# Fitting an antibody to COG1872, swap by swap

How does an antibody grip a surface that mixes oily side chains with charged ones? On COG1872, a protein from a hydrothermal vent metagenome, the site combines hydrophobic strand residues with lysines and polar loops. Covering it means displacing water while leaving polar groups with partners.

Target: MQREKSSHSDSPTKNYLSPAPDKAGIYLKVILQPGASKEMIVGPYQGSLKVKVNSRPVEGAANKNLVALISKSMHVAKSSIVIKQGKTSRSKVLLIKGITMNEADKYIDAVIAKSNR

Starting antibody variable domains: VH: QVQLVQSGAEVKETGESLNISCKVSGNSFTKLGLSWVRQMPGNGLEWMGRINPGKSKINYRPSFQGHVTISADKSTSTAYLQWRSLKASDTAMYYCARLLFAEDWDEDFNEEDLIWGQGTMVTVSS VL: EIVMTQSPLTLPVTPGAPASISCRSSQSLLDSDGVGNLDWYLQKPGQSPQLLIYLTMVRLSGVPDRFSGSGSGTDFTLKISRVEAEDVGVYYCMQSGTGFDFGQGTRLEIK

Here is the predicted structure of the unmutated complex.
Amino acid sequence: MQREKSSHSDSPTKNYLSPAPDKAGIYLKVILQPGASKEMIVGPYQGSLKVKVNSRPVEGAANKNLVALISKSMHVAKSSIVIKQGKTSRSKVLLIKGITMNEADKYIDAVIAKSNR
Amino acid sequence: QVQLVQSGAEVKETGESLNISCKVSGNSFTKLGLSWVRQMPGNGLEWMGRINPGKSKINYRPSFQGHVTISADKSTSTAYLQWRSLKASDTAMYYCARLLFAEDWDEDFNEEDLIWGQGTMVTVSS
Amino acid sequence: EIVMTQSPLTLPVTPGAPASISCRSSQSLLDSDGVGNLDWYLQKPGQSPQLLIYLTMVRLSGVPDRFSGSGSGTDFTLKISRVEAEDVGVYYCMQSGTGFDFGQGTRLEIK
Repeated sequence: MQREKSSHSDSPTKNYLSPAPDKAGIYLKVILQPGASKEMIVGPYQGSLKVKVNSRPVEGAANKNLVALISKSMHVAKSSIVIKQGKTSRSKVLLIKGITMNEADKYIDAVIAKSNR
Repeated sequence: QVQLVQSGAEVKETGESLNISCKVSGNSFTKLGLSWVRQMPGNGLEWMGRINPGKSKINYRPSFQGHVTISADKSTSTAYLQWRSLKASDTAMYYCARLLFAEDWDEDFNEEDLIWGQGTMVTVSS
Repeated sequence: EIVMTQSPLTLPVTPGAPASISCRSSQSLLDSDGVGNLDWYLQKPGQSPQLLIYLTMVRLSGVPDRFSGSGSGTDFTLKISRVEAEDVGVYYCMQSGTGFDFGQGTRLEIK
């Protein structure tokens, strides 16, 4: 006897992912670790997704590097990524257009799994 | 760990002046704006105004413009709400709070800073 | 100033049942990216208000996933999938795009 539940999974909602209004995409909460030698998505950290970037956290270079990394990891265009909160902060909220919650969840899990090898 | 610690309860008469305070512990005072919110007895929340100490910018709800003064002292990490002449209708609970403001979206953002003070009860008798 | 109208004003709920609170704004809260600057607060009895949700749908870290926000434009909803005793209090929506305006509050009660 199995208790499988499909489309309405009660698996933990990831605190770093939320749907955006009108199916515009998703919100992703990020906390940057700047000055790293290696750019990568690390994993969950205190309700955010921890991301290493090879630059200072101030606007400009760090934001460009973050957007490029997320674009690659989530298979979306860079122009689909908007920093909604925290442009000059380590803690950021991104709006990612053109992706569903399910797709984002899968892509992030896949990237984290590779990082843990 | 950030805290917003407000000055104690006040019992006043109409016409008196008052200055209540909100001290921000830690090093976040200039990172975000700090708002004052009124809650009259048995009623909901009403935003009064805000100060961004890092940008030296103050915004008031129009109905409070000229009735209260909002200020800050960066050296003590303390914000103030001041009345020159209290009215009986000023009887309320007053909160300081850190609210995300869309026009300040380029400020440092930290969810741990999005908290409220414990409140200052002000009672004004006629 | 934007008028924020909540309904219902009082919401009695059986423990474990879902709850839904509506918030309507007098003007569109959509920004240039098509998202709403709408936040939800809870004031538990005898406590200061606490943030639950911002940008319409983003839960603050530590807020249980039984809370969810939705809506766009002028119509917004806070849902609690399974109400617990600790959820009792007054819920406020607040627009944060052009100043701040609170709804009048919805008192959630266990019946």

All structures and binding effects here are computed predictions, not laboratory measurements. Antibody residues are labelled heavy or light and numbered sequentially along each chain. Each mutant is compared with the parent sequence, the best design up to that point.

## Heavy Glu112Asn and light Ser61Thr

Heavy Glu112, in CDR-H3, has no steady target contact, while light Ser61, in CDR-L2, hydrogen-bonds to target Lys29. Is the double mutant predicted to bind less well than the starting antibody?

Result: No, it is predicted to bind far better, and it becomes the parent sequence. Heavy Asn112 also lacks a steady contact, light Thr61 keeps the hydrogen bond, and light Met57 loses a backbone bond to target Ser18. These contacts do not explain the gain.

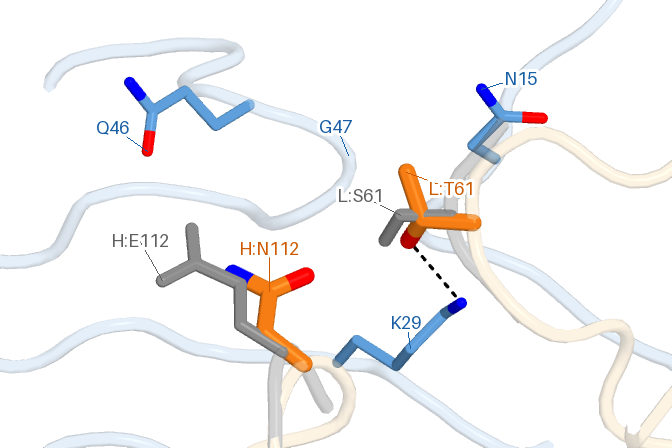
Light Ser61Thr and heavy Glu112Asn, with old side chains gray, new ones orange, and target Asn15, Lys29, Gln46 and Gly47 blue. In every panel, a dashed line is a polar contact in that particular model; a bond that most other predictions lack is treated as absent in the text.

## Light Thr61Ser

Light Thr61 hydrogen-bonds to target Lys29. How would predicted binding shift if it returned to serine?

Result: It is predicted to weaken, so threonine stays. Serine makes the same bond, suggesting that threonine's extra methyl helps, perhaps by steadying the loop.

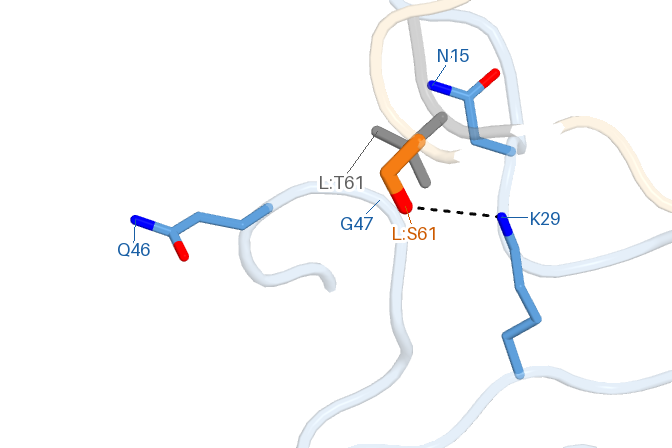
Light Thr61Ser with target Asn15, Lys29, Gln46 and Gly47.

## Light Leu60Asp

Light Leu60, in CDR-L2, only grazes target Lys29. What is your verdict on aspartate: is modelled binding tighter, looser or the same?

Result: Far looser, by prediction, and leucine stays. The mutant cannot be placed reliably on the target. Leucine may support the loop's shape in a way that a short, charged side chain cannot.

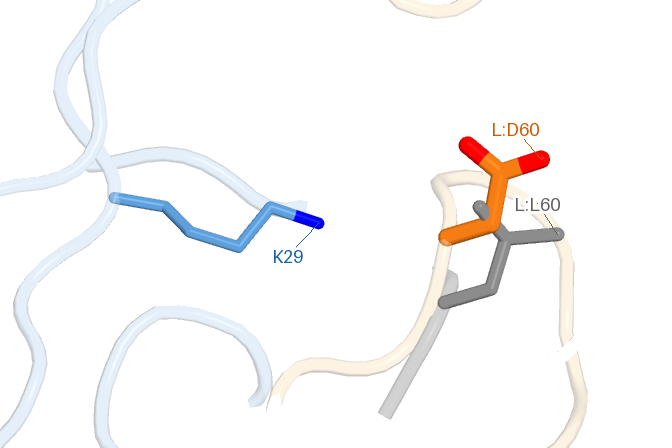
Light Leu60Asp with target Lys29.

## Light Met57Ser

Light Met57, in CDR-L2, lies against target Pro19, Ala20 and Pro21. Is the serine mutant predicted to be a poorer binder than the parent sequence?

Result: No, it is modelled as a better one, and the swap is kept. Serine hydrogen-bonds to the backbone of target Pro19, and its own backbone bonds to target Ser18. A small polar residue probably suits this stretch of exposed backbone.

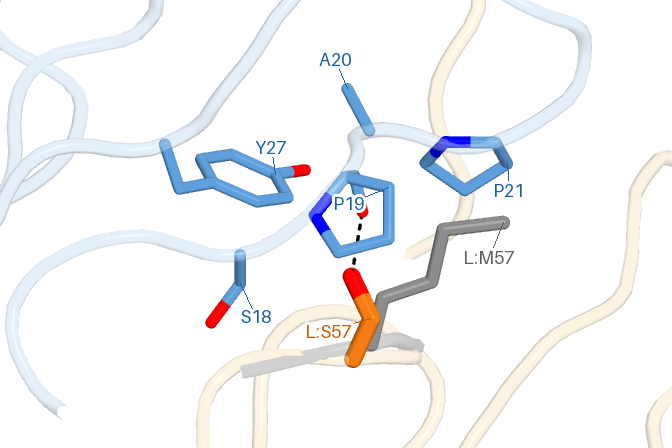
Light Met57Ser with target Ser18, Pro19, Ala20, Pro21 and Tyr27.

## Heavy Leu100Phe and light Tyr54Ala

Heavy Leu100, in CDR-H3, rests on target Gln85, and light Tyr54, in the framework, on target Val93. Is weaker binding expected with both swaps?

Result: Yes, far weaker binding is predicted, and neither is kept. No dependable bound structure emerges. Crowding by phenylalanine, a gap left by alanine, or both could be responsible.

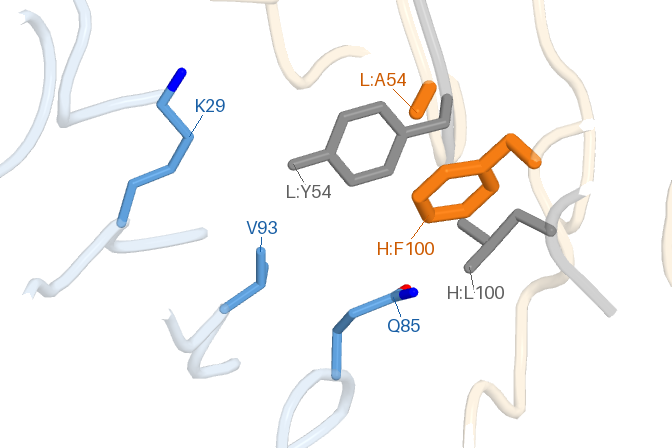
Heavy Leu100Phe and light Tyr54Ala with target Lys29, Gln85 and Val93.

## Heavy Trp105Glu

Heavy Trp105, in CDR-H3, leans on target Lys87. Is the glutamate mutant expected to bind less well than the parent sequence?

Result: No, it is predicted to bind better and is carried forward. Glutamate forms a salt bridge with that lysine, while heavy Phe109 gains contact with target Lys92, and light Leu55 with target Val93. A smaller, polar side chain may simply suit this spot better than a bulky indole.

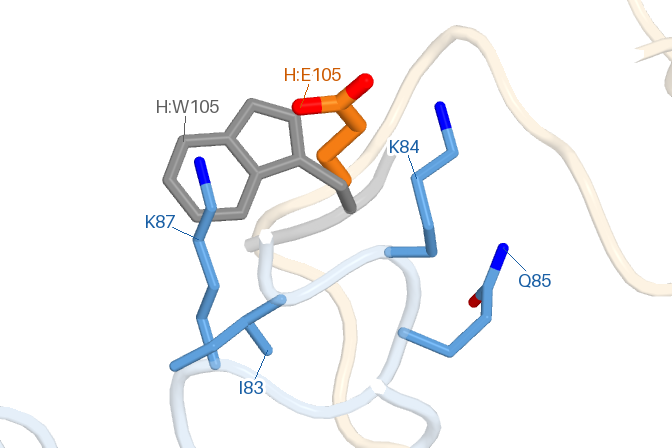
Heavy Trp105Glu with target Ile83, Lys84, Gln85 and Lys87.

## Heavy Leu100Lys

Heavy Leu100 sits against target Gln85. How would computed binding shift with lysine there?

Result: It is expected to weaken, so leucine remains. Lysine finds no steady partner, and heavy Phe109 loses touch with target Gly86 and Ser91. Leucine plausibly helps seat CDR-H3, a job ill suited to a flexible, charged side chain.

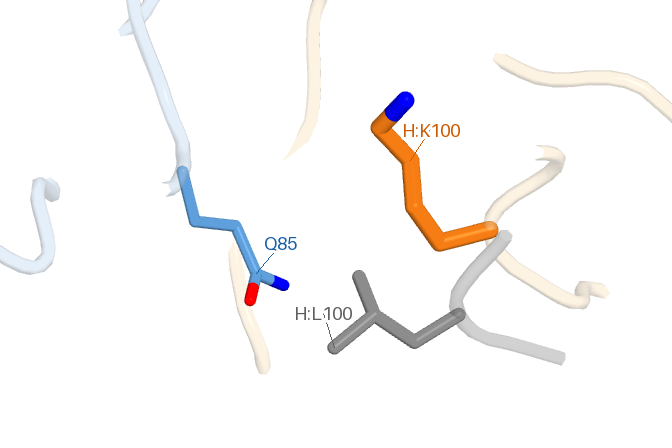
Heavy Leu100Lys with target Gln85.

## Light Leu55Ser

Light Leu55, in CDR-L2, nestles against target Tyr27 and Val93. Is predicted binding with serine tighter, looser or the same?

Result: Much looser, as computed, and the parent sequence stands. Serine merely brushes target Tyr27 and Gln85. It is probably too small and polar to cover this hydrophobic patch.

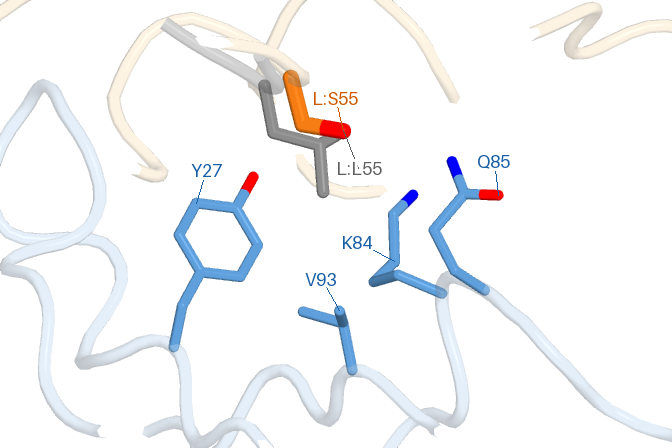
Light Leu55Ser with target Tyr27, Lys84, Gln85 and Val93.

## Heavy Glu105Asn

Heavy Glu105 pairs its charge with target Lys87. Is the asparagine mutant modelled as a poorer binder?

Result: No, it is predicted to be about equivalent, and glutamate stays. Asparagine makes no steady target contact, so the salt bridge looks dispensable. The earlier gain probably came mostly from removing tryptophan.

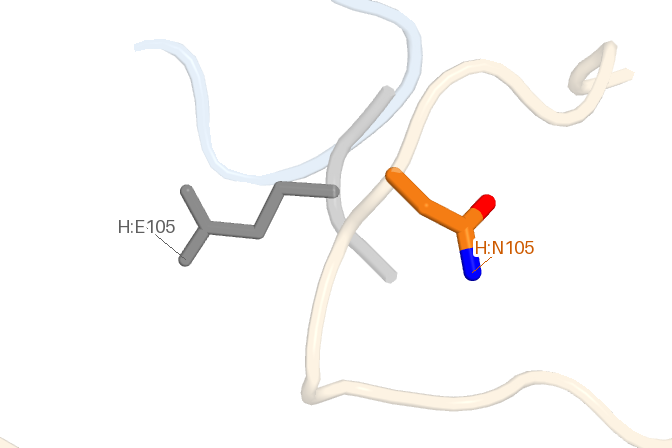
Heavy Glu105Asn, with the old antibody laid onto the new pose and no target residue close enough to draw.

## Heavy Asp108Tyr

Heavy Asp108, in CDR-H3, hydrogen-bonds to target Ser89. Is weaker binding expected with tyrosine?

Result: No, comparable binding is predicted, and the parent sequence is unchanged. Tyrosine loses the bond and only skims target Thr88 and Ser89, suggesting that this position contributes little.

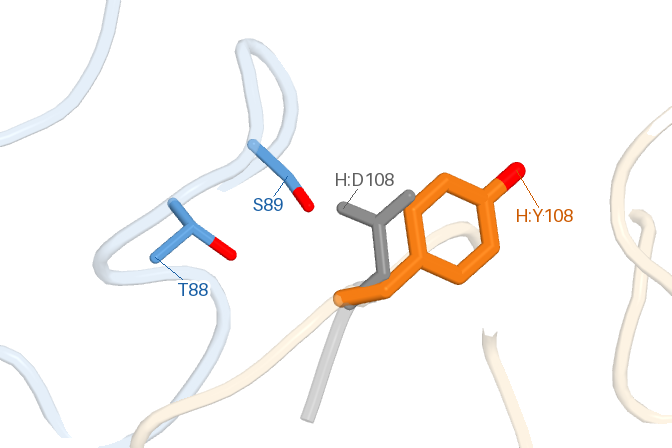
Heavy Asp108Tyr with target Thr88 and Ser89.

## Light Ser57Phe

Light Ser57 hydrogen-bonds to the backbone of target Pro19. Is the phenylalanine mutant expected to bind less well?

Result: Yes, less well in the prediction, so serine is retained. The ring meets target Pro21, Asp22 and Tyr27, but the hydrogen bond disappears, as does the salt bridge from light Asp33 to target Lys97. As with methionine, hydrophobic bulk seems less useful here than a close polar fit.

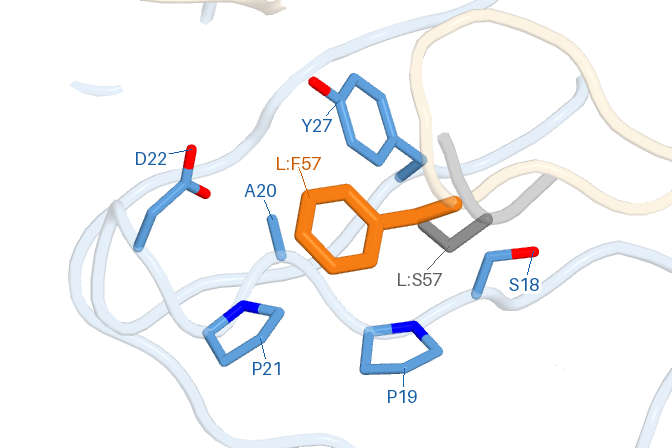
Light Ser57Phe with target Ser18 through Asp22, and Tyr27.

## Light Leu55Ile and Thr56Trp

In CDR-L2, light Leu55 touches target Tyr27 and Val93, and light Thr56 touches target Pro21. How would modelled binding shift with both swaps?

Result: It is predicted to weaken greatly, and both are dropped. The new residues keep those partners, and isoleucine adds contact with target Gln85 and a backbone bond to target Tyr27. However, light Ser72 loses its hold on target Asp22. Altered branching or added bulk may shift the fit, but neither swap can be blamed alone.

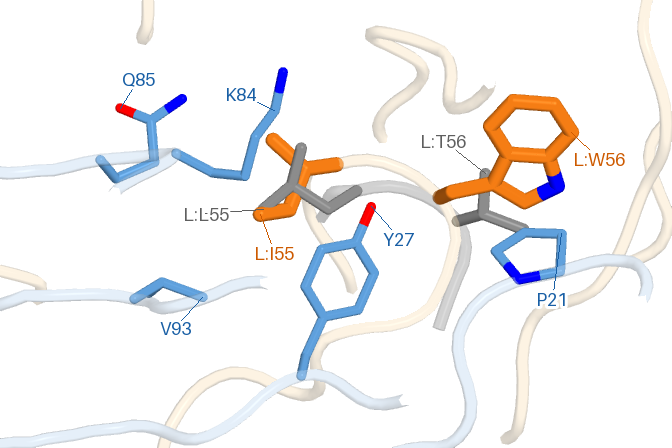
Light Leu55Ile and Thr56Trp with target Pro21, Tyr27, Lys84, Gln85 and Val93.

## Light Asp33Pro

Light Asp33, in CDR-L1, touches target Val82 and Leu95 and forms salt bridges with target Lys84 and Lys97. What is your verdict on proline: is predicted binding tighter, looser or the same?

Result: Looser, as modelled, so aspartate stays. Proline preserves the packing but loses the bridges. The charge probably matters, although proline's rigid backbone could also contribute.

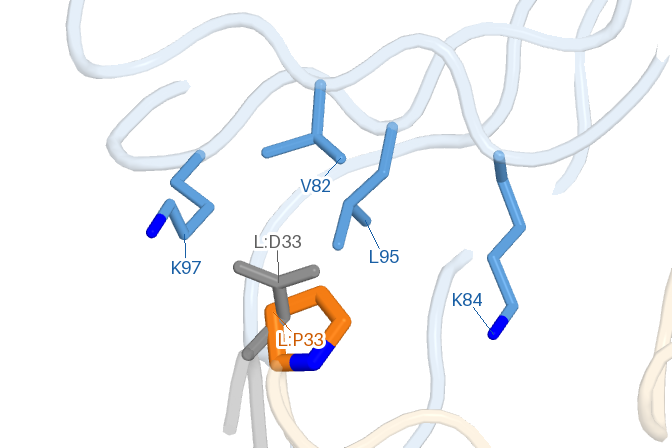
Light Asp33Pro with target Val82, Lys84, Leu95 and Lys97.

## Heavy Phe109Leu and light Thr61Pro

Heavy Phe109, in CDR-H3, spans target Gln85, Gly86, Ser91, Lys92 and Val93, with a backbone bond to target Ser89. Light Thr61 now hydrogen-bonds to target Asn15 and Lys29. Is the double mutant expected to be a poorer binder?

Result: Yes, far poorer by prediction, and it is set aside. Leucine keeps the backbone bond but otherwise reaches only target Gln85 and Gly86. Proline loses threonine's hydrogen bonds and scarcely meets target Lys29. Either loss, or both, could explain the drop.

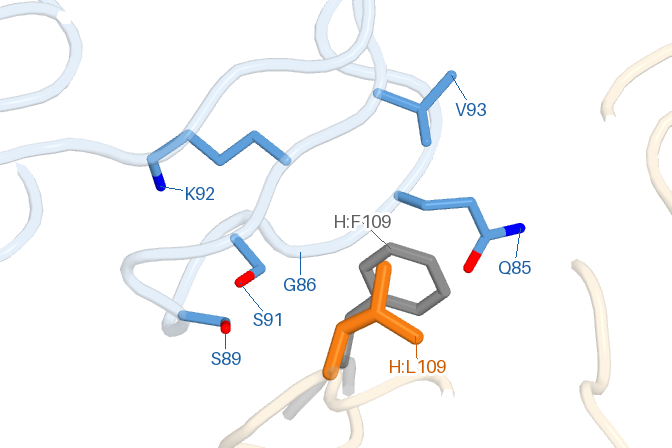
Heavy Phe109Leu with target Gln85, Gly86, Ser89, Ser91, Lys92 and Val93.

## What this target wants

The best design carries heavy Trp105Glu and Glu112Asn with light Met57Ser and Ser61Thr, and is predicted to bind far better than the start.

Final sequence: VH: QVQLVQSGAEVKETGESLNISCKVSGNSFTKLGLSWVRQMPGNGLEWMGRINPGKSKINYRPSFQGHVTISADKSTSTAYLQWRSLKASDTAMYYCARLLFAEDEDEDFNENDLIWGQGTMVTVSS VL: EIVMTQSPLTLPVTPGAPASISCRSSQSLLDSDGVGNLDWYLQKPGQSPQLLIYLTSVRLTGVPDRFSGSGSGTDFTLKISRVEAEDVGVYYCMQSGTGFDFGQGTRLEIK

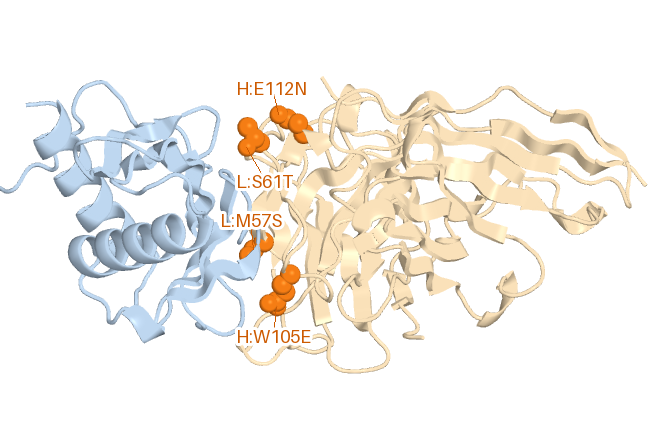
The final complex, with the target pale blue, the antibody pale orange, and side chains that differ from the start as orange spheres.

The predictions favor hydrophobic cover for target Tyr27, Gln85 and Val93, supplied by light Leu55 and heavy Leu100. Light Tyr54 and heavy Phe109 probably help, though neither is swapped alone. Around this patch, the predictions favor serine at light 57 for the target's backbone, threonine at light 61 beside target Lys29, and aspartate at light 33 for target Lys84 and Lys97. Heavy 105 accepts glutamate or asparagine, and heavy 108 aspartate or tyrosine.

The predictions disfavor hydrophobic bulk at light 57 and heavy 105, serine or lysine in place of the central leucines, and aspartate at light 60, where leucine appears important despite hardly reaching the target.